# Substitutions in a minibinder against a bacterial ABC transporter protein

The target is a bacterial ABC transporter domain-containing protein.

Target sequence: MKNKNSNTKIQLKSISKYFKVEGRNKLVLDRVSFDVKEGELVGIVGPSGCGKSTLLNIIAGLIEQDKGAVKISAIPWEKRLGRISYMQQKDLLFPWRSVLDNAILGLEINGMFRDDARQKAIGIIDTFGLRGFENQYPFTLSGGMRQRLAFLRTVLLDQDILLLDEPFGALDNFTRVKMREWLQSLWESFNKTIILVTHDIDEALFLSDRVYVFSKRPGRIALEQVVNLKRPRDRKIVISQRFMKMKKRLLERLFYE

Starting binder sequence: MSEEEKRRKLINEIADMIVEIVDQNLPVRLPEDPGSWRDYANSDDPREAELARRALRILLREVAEAIPELREEAEEILRELEE

The two are predicted to dock like this:
Amino acid sequence: MKNKNSNTKIQLKSISKYFKVEGRNKLVLDRVSFDVKEGELVGIVGPSGCGKSTLLNIIAGLIEQDKGAVKISAIPWEKRLGRISYMQQKDLLFPWRSVLDNAILGLEINGMFRDDARQKAIGIIDTFGLRGFENQYPFTLSGGMRQRLAFLRTVLLDQDILLLDEPFGALDNFTRVKMREWLQSLWESFNKTIILVTHDIDEALFLSDRVYVFSKRPGRIALEQVVNLKRPRDRKIVISQRFMKMKKRLLERLFYE
Amino acid sequence: MSEEEKRRKLINEIADMIVEIVDQNLPVRLPEDPGSWRDYANSDDPREAELARRALRILLREVAEAIPELREEAEEILRELEE
């Protein structure tokens, strides 16, 4: 086997996807190919509506591609579902549960005792800007706070693959910087394999080992940027010459899309 | 609609929300048209069914305790899950 060994974690080969819209088949993804190595963080940027969320749904096993293949090496060959933590855009919260208890739902469903799950959530809740709201209920939260709670819930899941779809979108700039640094620390500490979809090029370059730029719909890989920046990265790297050069390259490619 | 019919409608909406959050956070299968909680709980995929049933048992017991007006309806669903 080509190895097929532990180096490659996620492999996409020529993924294409159509959706039926008003009776017509519309191509959303067109022969998307890339891989993600075990422990790697890969960023995806691209124009709105270019199929980035569709791609994450295919990787997660939520929908099936029309052409091509998805391979995830750490998962039994016939099963992909339930082995991936995925933050989707929709935030659903139970009104009878506190903030803390909403955050721990996935841990409880997977069999963790509630008190242990609560302690795990308490250990990181401040980074999400929810300190002091642990025992409050969803109706007291702003929309942005509810989004941060949904992100916390997703991050608390104990899976080795994490798919993040615009996870910082509702956060103010200061909190966003804190969360980027925290996510870097989580990734470094636990050897997570991450695919991050973001519109923020600073986020993509700060967090990622590689960044893929997607074209307009139908989504194709337009550019691959290896991020040759020493880790750990601090917030000052975004003004460094090397960072800004890569940012310019990505912006110029996105502009043509 | 009678008060009993209103309570049944509400508890089923809560159960549907419970399984939708499981689907969003522990993706197992996404129906093209959102199904009822029974579709998830009785799924042909054993993992989807197990996760949905576990989530329903945990959260509907809480509903029965926290919302006495829905206790009877929540307990009815819980009994159905025991089969």
């Amino acid at each position: 086997m080509k190895n097929k060994n532990s180096n490659t974690k996620i492999q996409l080969k020529s993924i294409s996807k159509y959706f039926k819209v008003e009776g017509r088949n519309k191509l959303v993804l067109d022969r998307v190919s890339f891989d993600v190595k075990e422990g790697e963080l890969v960023g995806i940027v691209g124009p709105s509506g270019c199929g980035k969320s569709t791609l994450l749904n295919i990787i997660a096993g939520l929908i099936e591609q029309d052409k091509g293949a998805v391979k995830i090496s750490a998962i039994p060959w016939e099963k992909r579902l339930g082995r991936i933590s995925y933050m989707q855009q929709k935030d659903l919260l139970f009104p009878w549960r506190s903030v803390l208890d909403n955050a721990i739902l996935g841990l409880e469903i997977n069999g963790m005792f509630r008190d242990d799950a609560r302690q795990k959530a308490i250990g990181i809740i401040d980074t999400f800007g929810l300190r002091g709201f642990e025992n409050q209920y969803p109706f007291t939260l702003s929309g942005g706070m509810r989004q941060r709670l949904a992100f916390l819930r997703t991050v608390l899941l104990d899976q080795d693959i994490l798919l993040l779809d615009e996870p910082f979108g509702a956060l103010d700039n200061f909190t966003r910087v804190k969360m980027r640094e925290w996510l870097q620390s989580l990734w470094e500490s636990f050897n997570k394999t991450i695919i991050l979809v973001t519109h923020d090029i600073d986020e993509a370059l700060f967090l990622s080992d590689r960044v893929y730029v997607f074209s307009k719909r139908p989504g194709r890989i337009a550019l691959e940027q290896v991020v040759n920046l020493k880790r750990p990265r601090d917030r000052k790297i975004v003004i460094s010459q090397r960072f800004m050069k890569m940012k310019k390259r990505l912006l110029e490619r996105l502009f043509y899309e | 609609m009678s008060e009993e019919e209103k309570r049944r409608k509400l508890i089923n909406e809560i159960a549907d929300m419970i399984v939708e959050i499981v689907d969003q956070n522990l993706p197992v299968r996404l129906p093209e048209d959102p199904g009822s909680w029974r579709d998830y709980a009785n799924s042909d995929d054993p993992r989807e069914a197990e996760l949905a049933r576990r989530a329903l048992r945990i959260l509907l017991r809480e509903v029965a305790e926290a919302i006495p007006e829905l206790r009877e309806e929540a307990e009815e669903i819980l009994r159905e899950l025991e089969e």

All structures and binding outcomes here are predictions, with no measurements behind them.

## 1. Q24->Y

Is Q24->Y harmful or helpful?

Prediction: Helpful, apparently. In the binder's first helix, Q24 rests against target K90. Tyrosine instead meets target L62, Y86 and Q88, with a hydrogen bond to Q88 and a backbone hydrogen bond to Y86. Its broad ring and polar tip probably suit this partly hydrophobic, partly polar patch. Y24 is carried forward.

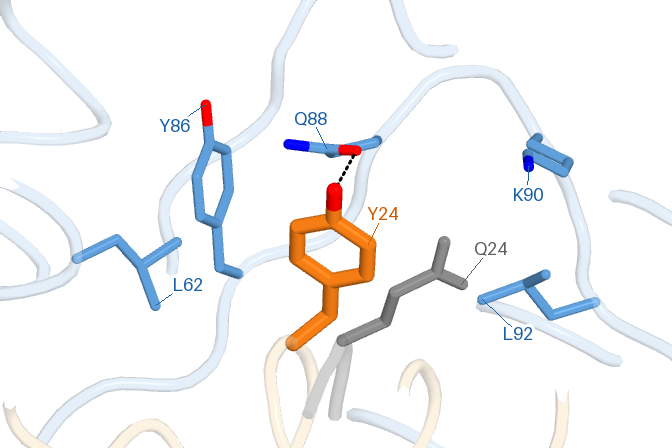
Q24->Y beside target L62, Y86, Q88, K90 and L92, with the old side chain gray, the new one orange and target residues blue. The close-ups each come from a single predicted structure, whose polar contacts are dashed; some don't hold up in repeat predictions, and the text doesn't count them.

## 2. I18->K

Is predicted binding better after I18->K, or not?

Prediction: Not better; it is far worse. I18, in the binder's first helix, lies against target F94. With lysine, the binder cannot be placed reliably, so its new contacts are unknown. A charge beside that hydrophobic ring is probably costly. I18 stays.

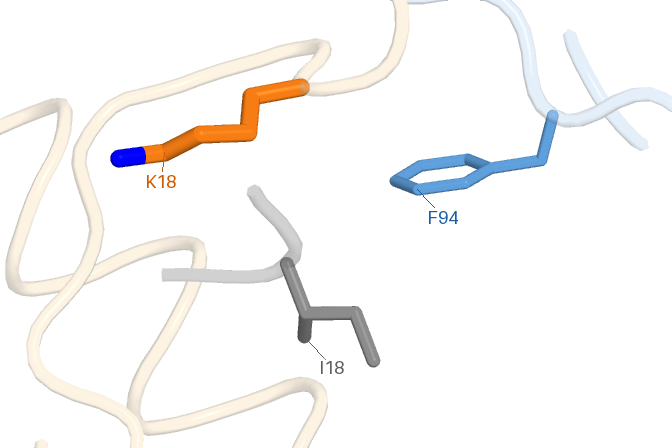
I18->K near target F94, with the variant laid onto the earlier design's pose.

## 3. I21->F

Is the I21->F variant expected to bind less well than the best design so far?

Prediction: No, it is expected to bind better. From the binder's first helix, I21 contacts target L92, F94 and L105. Phenylalanine gives up L92 but also reaches target G106, I109 and R153, suggesting that the ring fills this largely hydrophobic site more fully. F21 is carried forward.

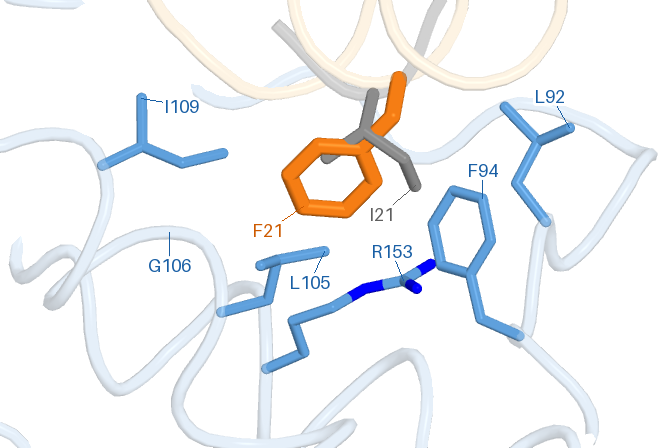
I21->F among target L92, F94, L105, G106, I109 and R153.

## 4. V28->I

Does V28->I make this a better binder?

Prediction: No, it is about the same. V28, in the binder's loop, has no consistent target contact, and isoleucine only grazes target L62 and L81. The extra carbon seems too peripheral to matter. V28 stays.

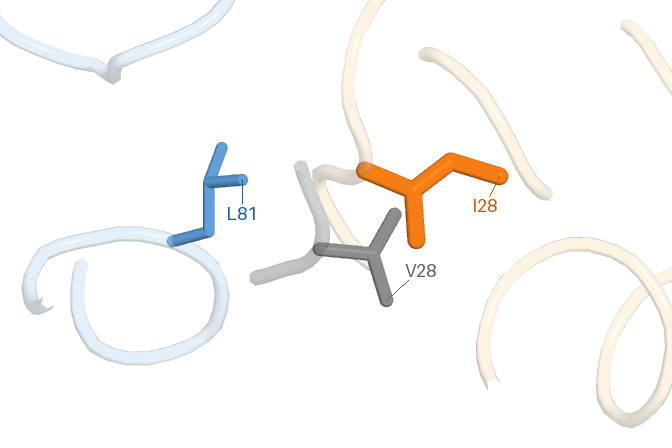
V28->I near target L81.

## 5. R54->N and E62->M

Are R54->N and E62->M together harmful or helpful?

Prediction: Very harmful, apparently. Both sit in the binder's third helix. Like arginine, N54 touches target I109 and hydrogen-bonds to its backbone. M62 lies against target F94, W96 and R97, but loses glutamate's hydrogen bond to W96 and its salt bridges to target R97 and R114. The lost charge pairing is a plausible cause, though the substitutions are not separated here. Neither is kept.

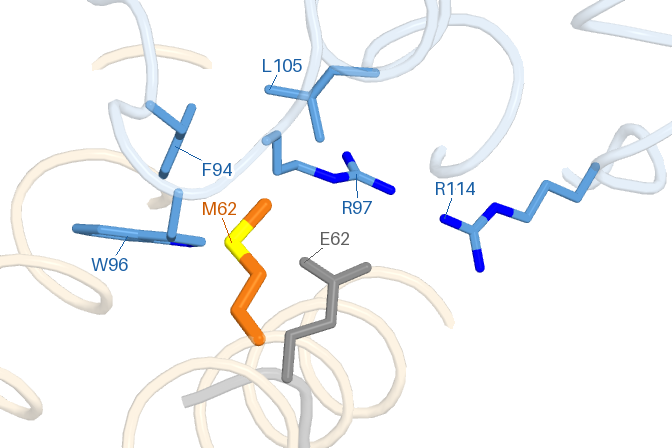
E62->M beside target F94, W96, R97, L105 and R114.

## 6. D23->A and P27->G

Is predicted binding better after D23->A and P27->G, or not?

Prediction: Yes, far better. Position 23, in the binder's first helix, only brushes target L62 before and after. In the loop, binder P27 skims target R83 and I84, whereas glycine skims target L62, L81 and G82.

Such light contacts hardly explain the gain. Glycine may let the loop settle differently: binder L30 now reaches target I63, and binder E20 gains a hydrogen bond to target Q88. Removing the aspartate's charge could also matter. Both substitutions are carried forward, with neither credited alone.

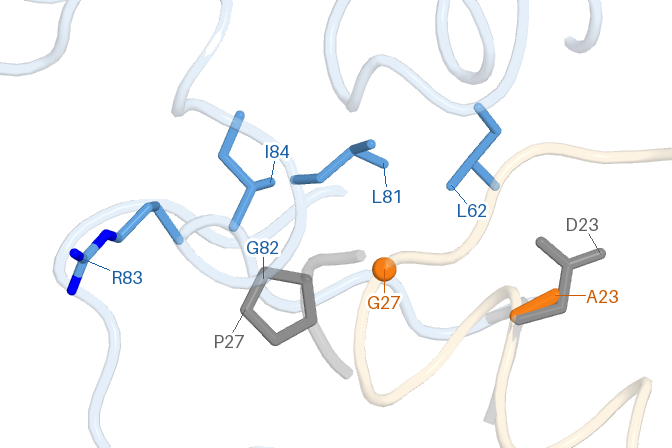
P27->G and D23->A near target L62, L81, G82, R83 and I84.

## 7. F21->S

Is the F21->S variant expected to bind less well than the best design so far?

Prediction: Yes, far less well. Binder F21 spans target F94, L105, G106, I109 and R153, while serine retains only F94. The small polar side chain probably leaves this hydrophobic site underfilled. F21 stays.

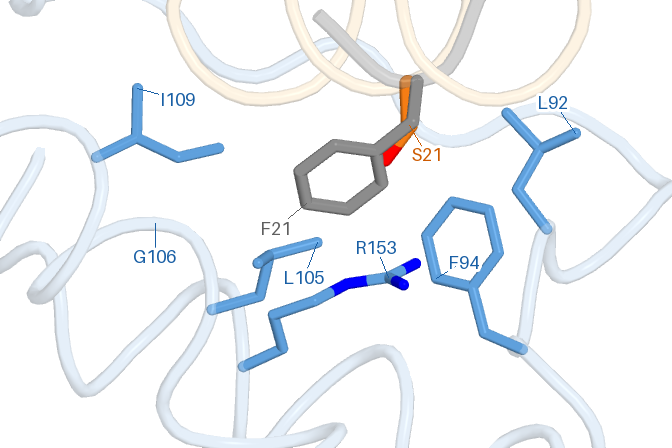
F21->S among target L92, F94, L105, G106, I109 and R153.

## 8. Y24->F and L30->Q

Do Y24->F and L30->Q make this a better binder?

Prediction: No, a worse one. Binder F24 lacks tyrosine's hydroxyl but still meets target L62, Y86 and Q88. In the loop, binder L30 nestles against target L62 and I63 and shares a backbone hydrogen bond with L62, whereas glutamine merely brushes target N57 and L62. Losing that hydrophobic anchor may explain the decline, though the hydroxyl could contribute. Neither is kept.

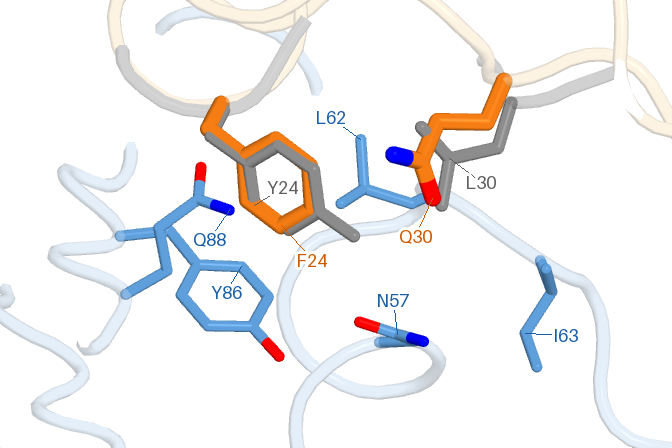
Y24->F and L30->Q beside target N57, L62, I63, Y86 and Q88.

## 9. N25->H

Is N25->H harmful or helpful?

Prediction: Neither, apparently. Near the end of the binder's first helix, N25 makes only glancing contact with target Y86, R153, T154 and L157. Histidine adds target Q88 but sits just as loosely, which may be why little changes. N25 stays.

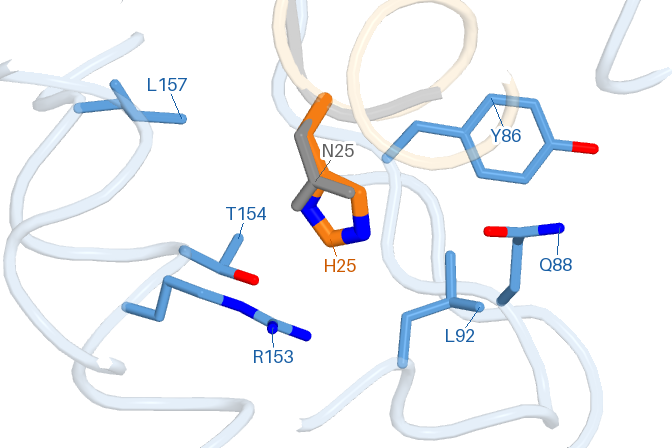
N25->H near target Y86, Q88, L92, R153, T154 and L157.

## 10. E62->K

Is predicted binding better after E62->K, or not?

Prediction: Not better; it is worse. Binder K62 still touches target W96 but loses the hydrogen bond to it and the salt bridges to target R97 and R114. Together with the methionine variant, this suggests that these arginines favor a negatively charged partner. E62 stays.

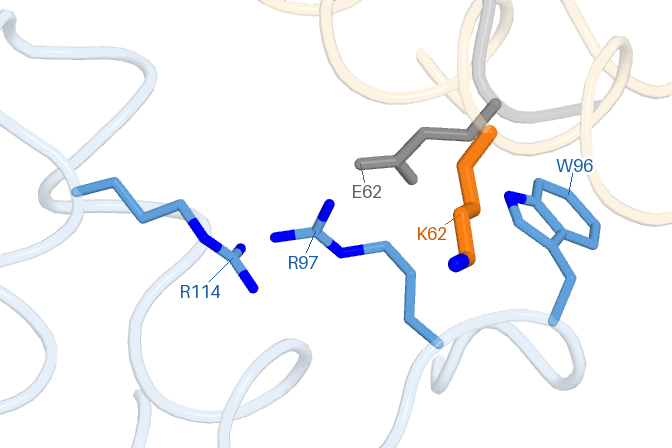
E62->K beside target W96, R97 and R114.

## 11. A23->I and Y24->Q

Is the variant with A23->I and Y24->Q expected to bind less well than the best design so far?

Prediction: Yes, less well. Binder I23 loses alanine's faint contact with target L62. Binder Q24 keeps target Q88 and picks up L92, but lets go of L62 and Y86. The missing ring may be responsible, although this pair alone cannot show that. Neither is kept.

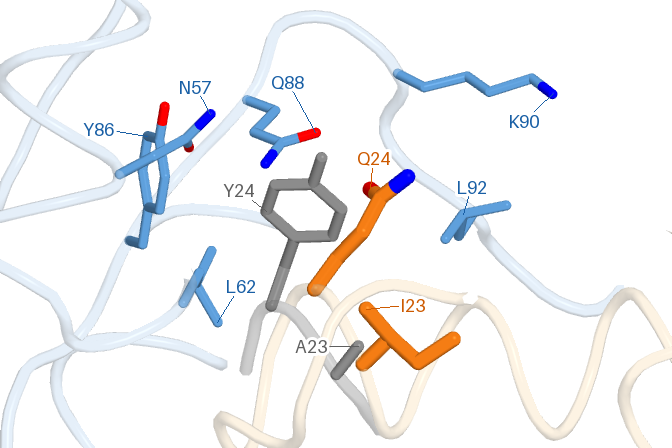
Y24->Q and A23->I near target N57, L62, Y86, Q88, K90 and L92.

## 12. Y24->Q

Does Y24->Q alone make this a better binder?

Prediction: No, a worse one. Glutamine touches target L62 and hydrogen-bonds to target Q88, but lacks tyrosine's contact with target Y86. Binder E20 also loses its hydrogen bond to Q88, and binder L30 its contact with target I63. Replacing tyrosine is thus harmful by itself, probably because the ring covers this patch better. Y24 stays.

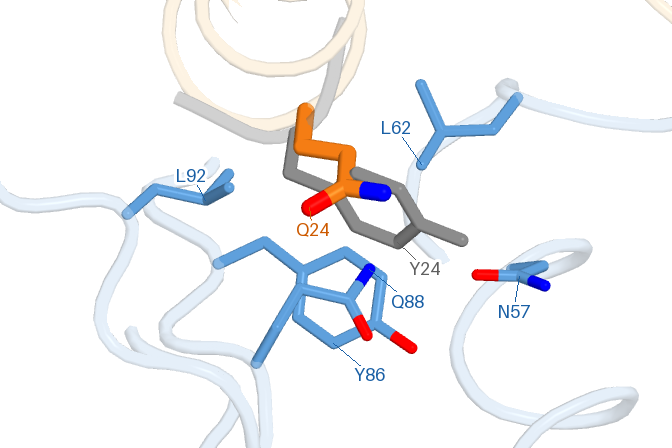
Y24->Q beside target N57, L62, Y86, Q88 and L92.

## 13. G27->L

Is G27->L harmful or helpful?

Prediction: Harmful, apparently. In the binder's loop, G27 lightly touches target L62, L81 and G82, while leucine presses against target I84. A firmer contact is therefore no guarantee of improvement. The loop may need glycine's small size or backbone freedom, which both leucine and proline lack. G27 stays.

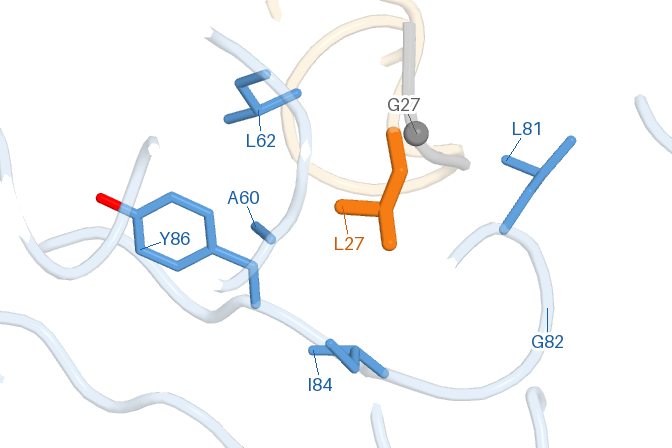
G27->L near target A60, L62, L81, G82, I84 and Y86.

## 14. Y24->W and L30->E

Is predicted binding better after Y24->W and L30->E, or not?

Prediction: Not better; it is worse. Binder W24 keeps target L62 and Q88, adds L92, and trades packing against Y86 for a backbone hydrogen bond. Binder E30 only grazes target L62, losing the backbone hydrogen bond there and the contact with target I63. As with glutamine, a polar residue probably suits this hydrophobic spot poorly, but tryptophan's bulk may also count. Neither is kept.

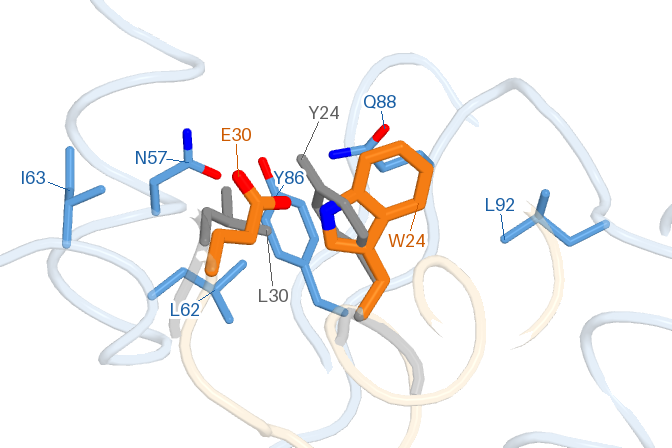
Y24->W and L30->E beside target N57, L62, I63, Y86, Q88 and L92.

## 15. E48->D

Is the E48->D variant expected to bind less well than the best design so far?

Prediction: No, about as well. E48, in the binder's third helix, scarcely reaches target L81. The shorter aspartate keeps the charge and has no lasting target contact, so there seems little to lose. E48 stays.

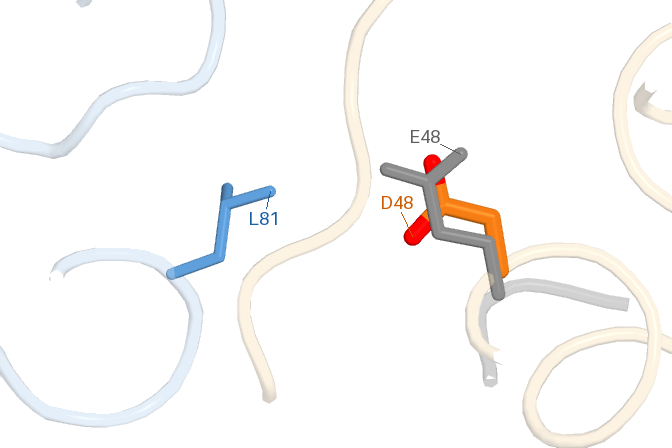
E48->D near target L81.

## The best design overall

Variant 6 is the best, carrying I21->F, D23->A, Q24->Y and P27->G. It is predicted to bind far better than the starting design, and its interface is modelled with confidence.

Final binder sequence: MSEEEKRRKLINEIADMIVEFVAYNLGVRLPEDPGSWRDYANSDDPREAELARRALRILLREVAEAIPELREEAEEILRELEE

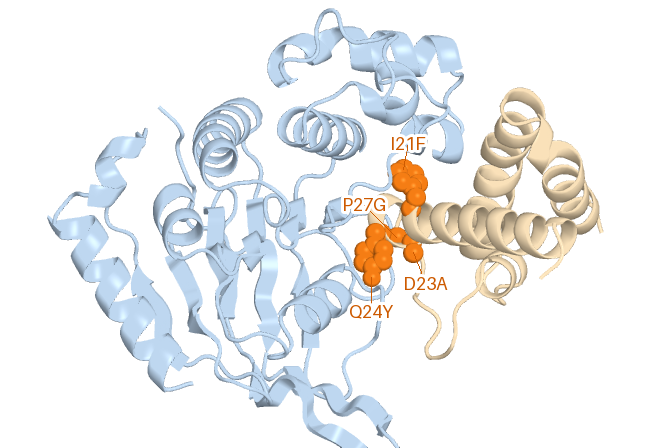
The final complex, with the target pale blue, the binder pale orange and side chains that differ from the start as orange spheres.

## What this target wants from a binder

In the binder's first helix, the predictions favor hydrophobic I18 against target F94, aromatic F21 reaching from there to target L105 and I109, and Y24 across target L62, Y86 and Q88. In the third helix, they favor acidic E62 facing target R97 and R114.

In the loop, they favor glycine at binder position 27, whose gain comes jointly with alanine at helix position 23. Leucine at 30 also appears to suit target L62 and I63, although it is only ever replaced alongside another substitution.

The predictions argue against lysine at binder positions 18 or 62, a small polar residue at 21, glutamine at 24, bulk at 27 and probably polar residues at 30. The modest substitutions at lightly engaged positions 25, 28 and 48 make little predicted difference.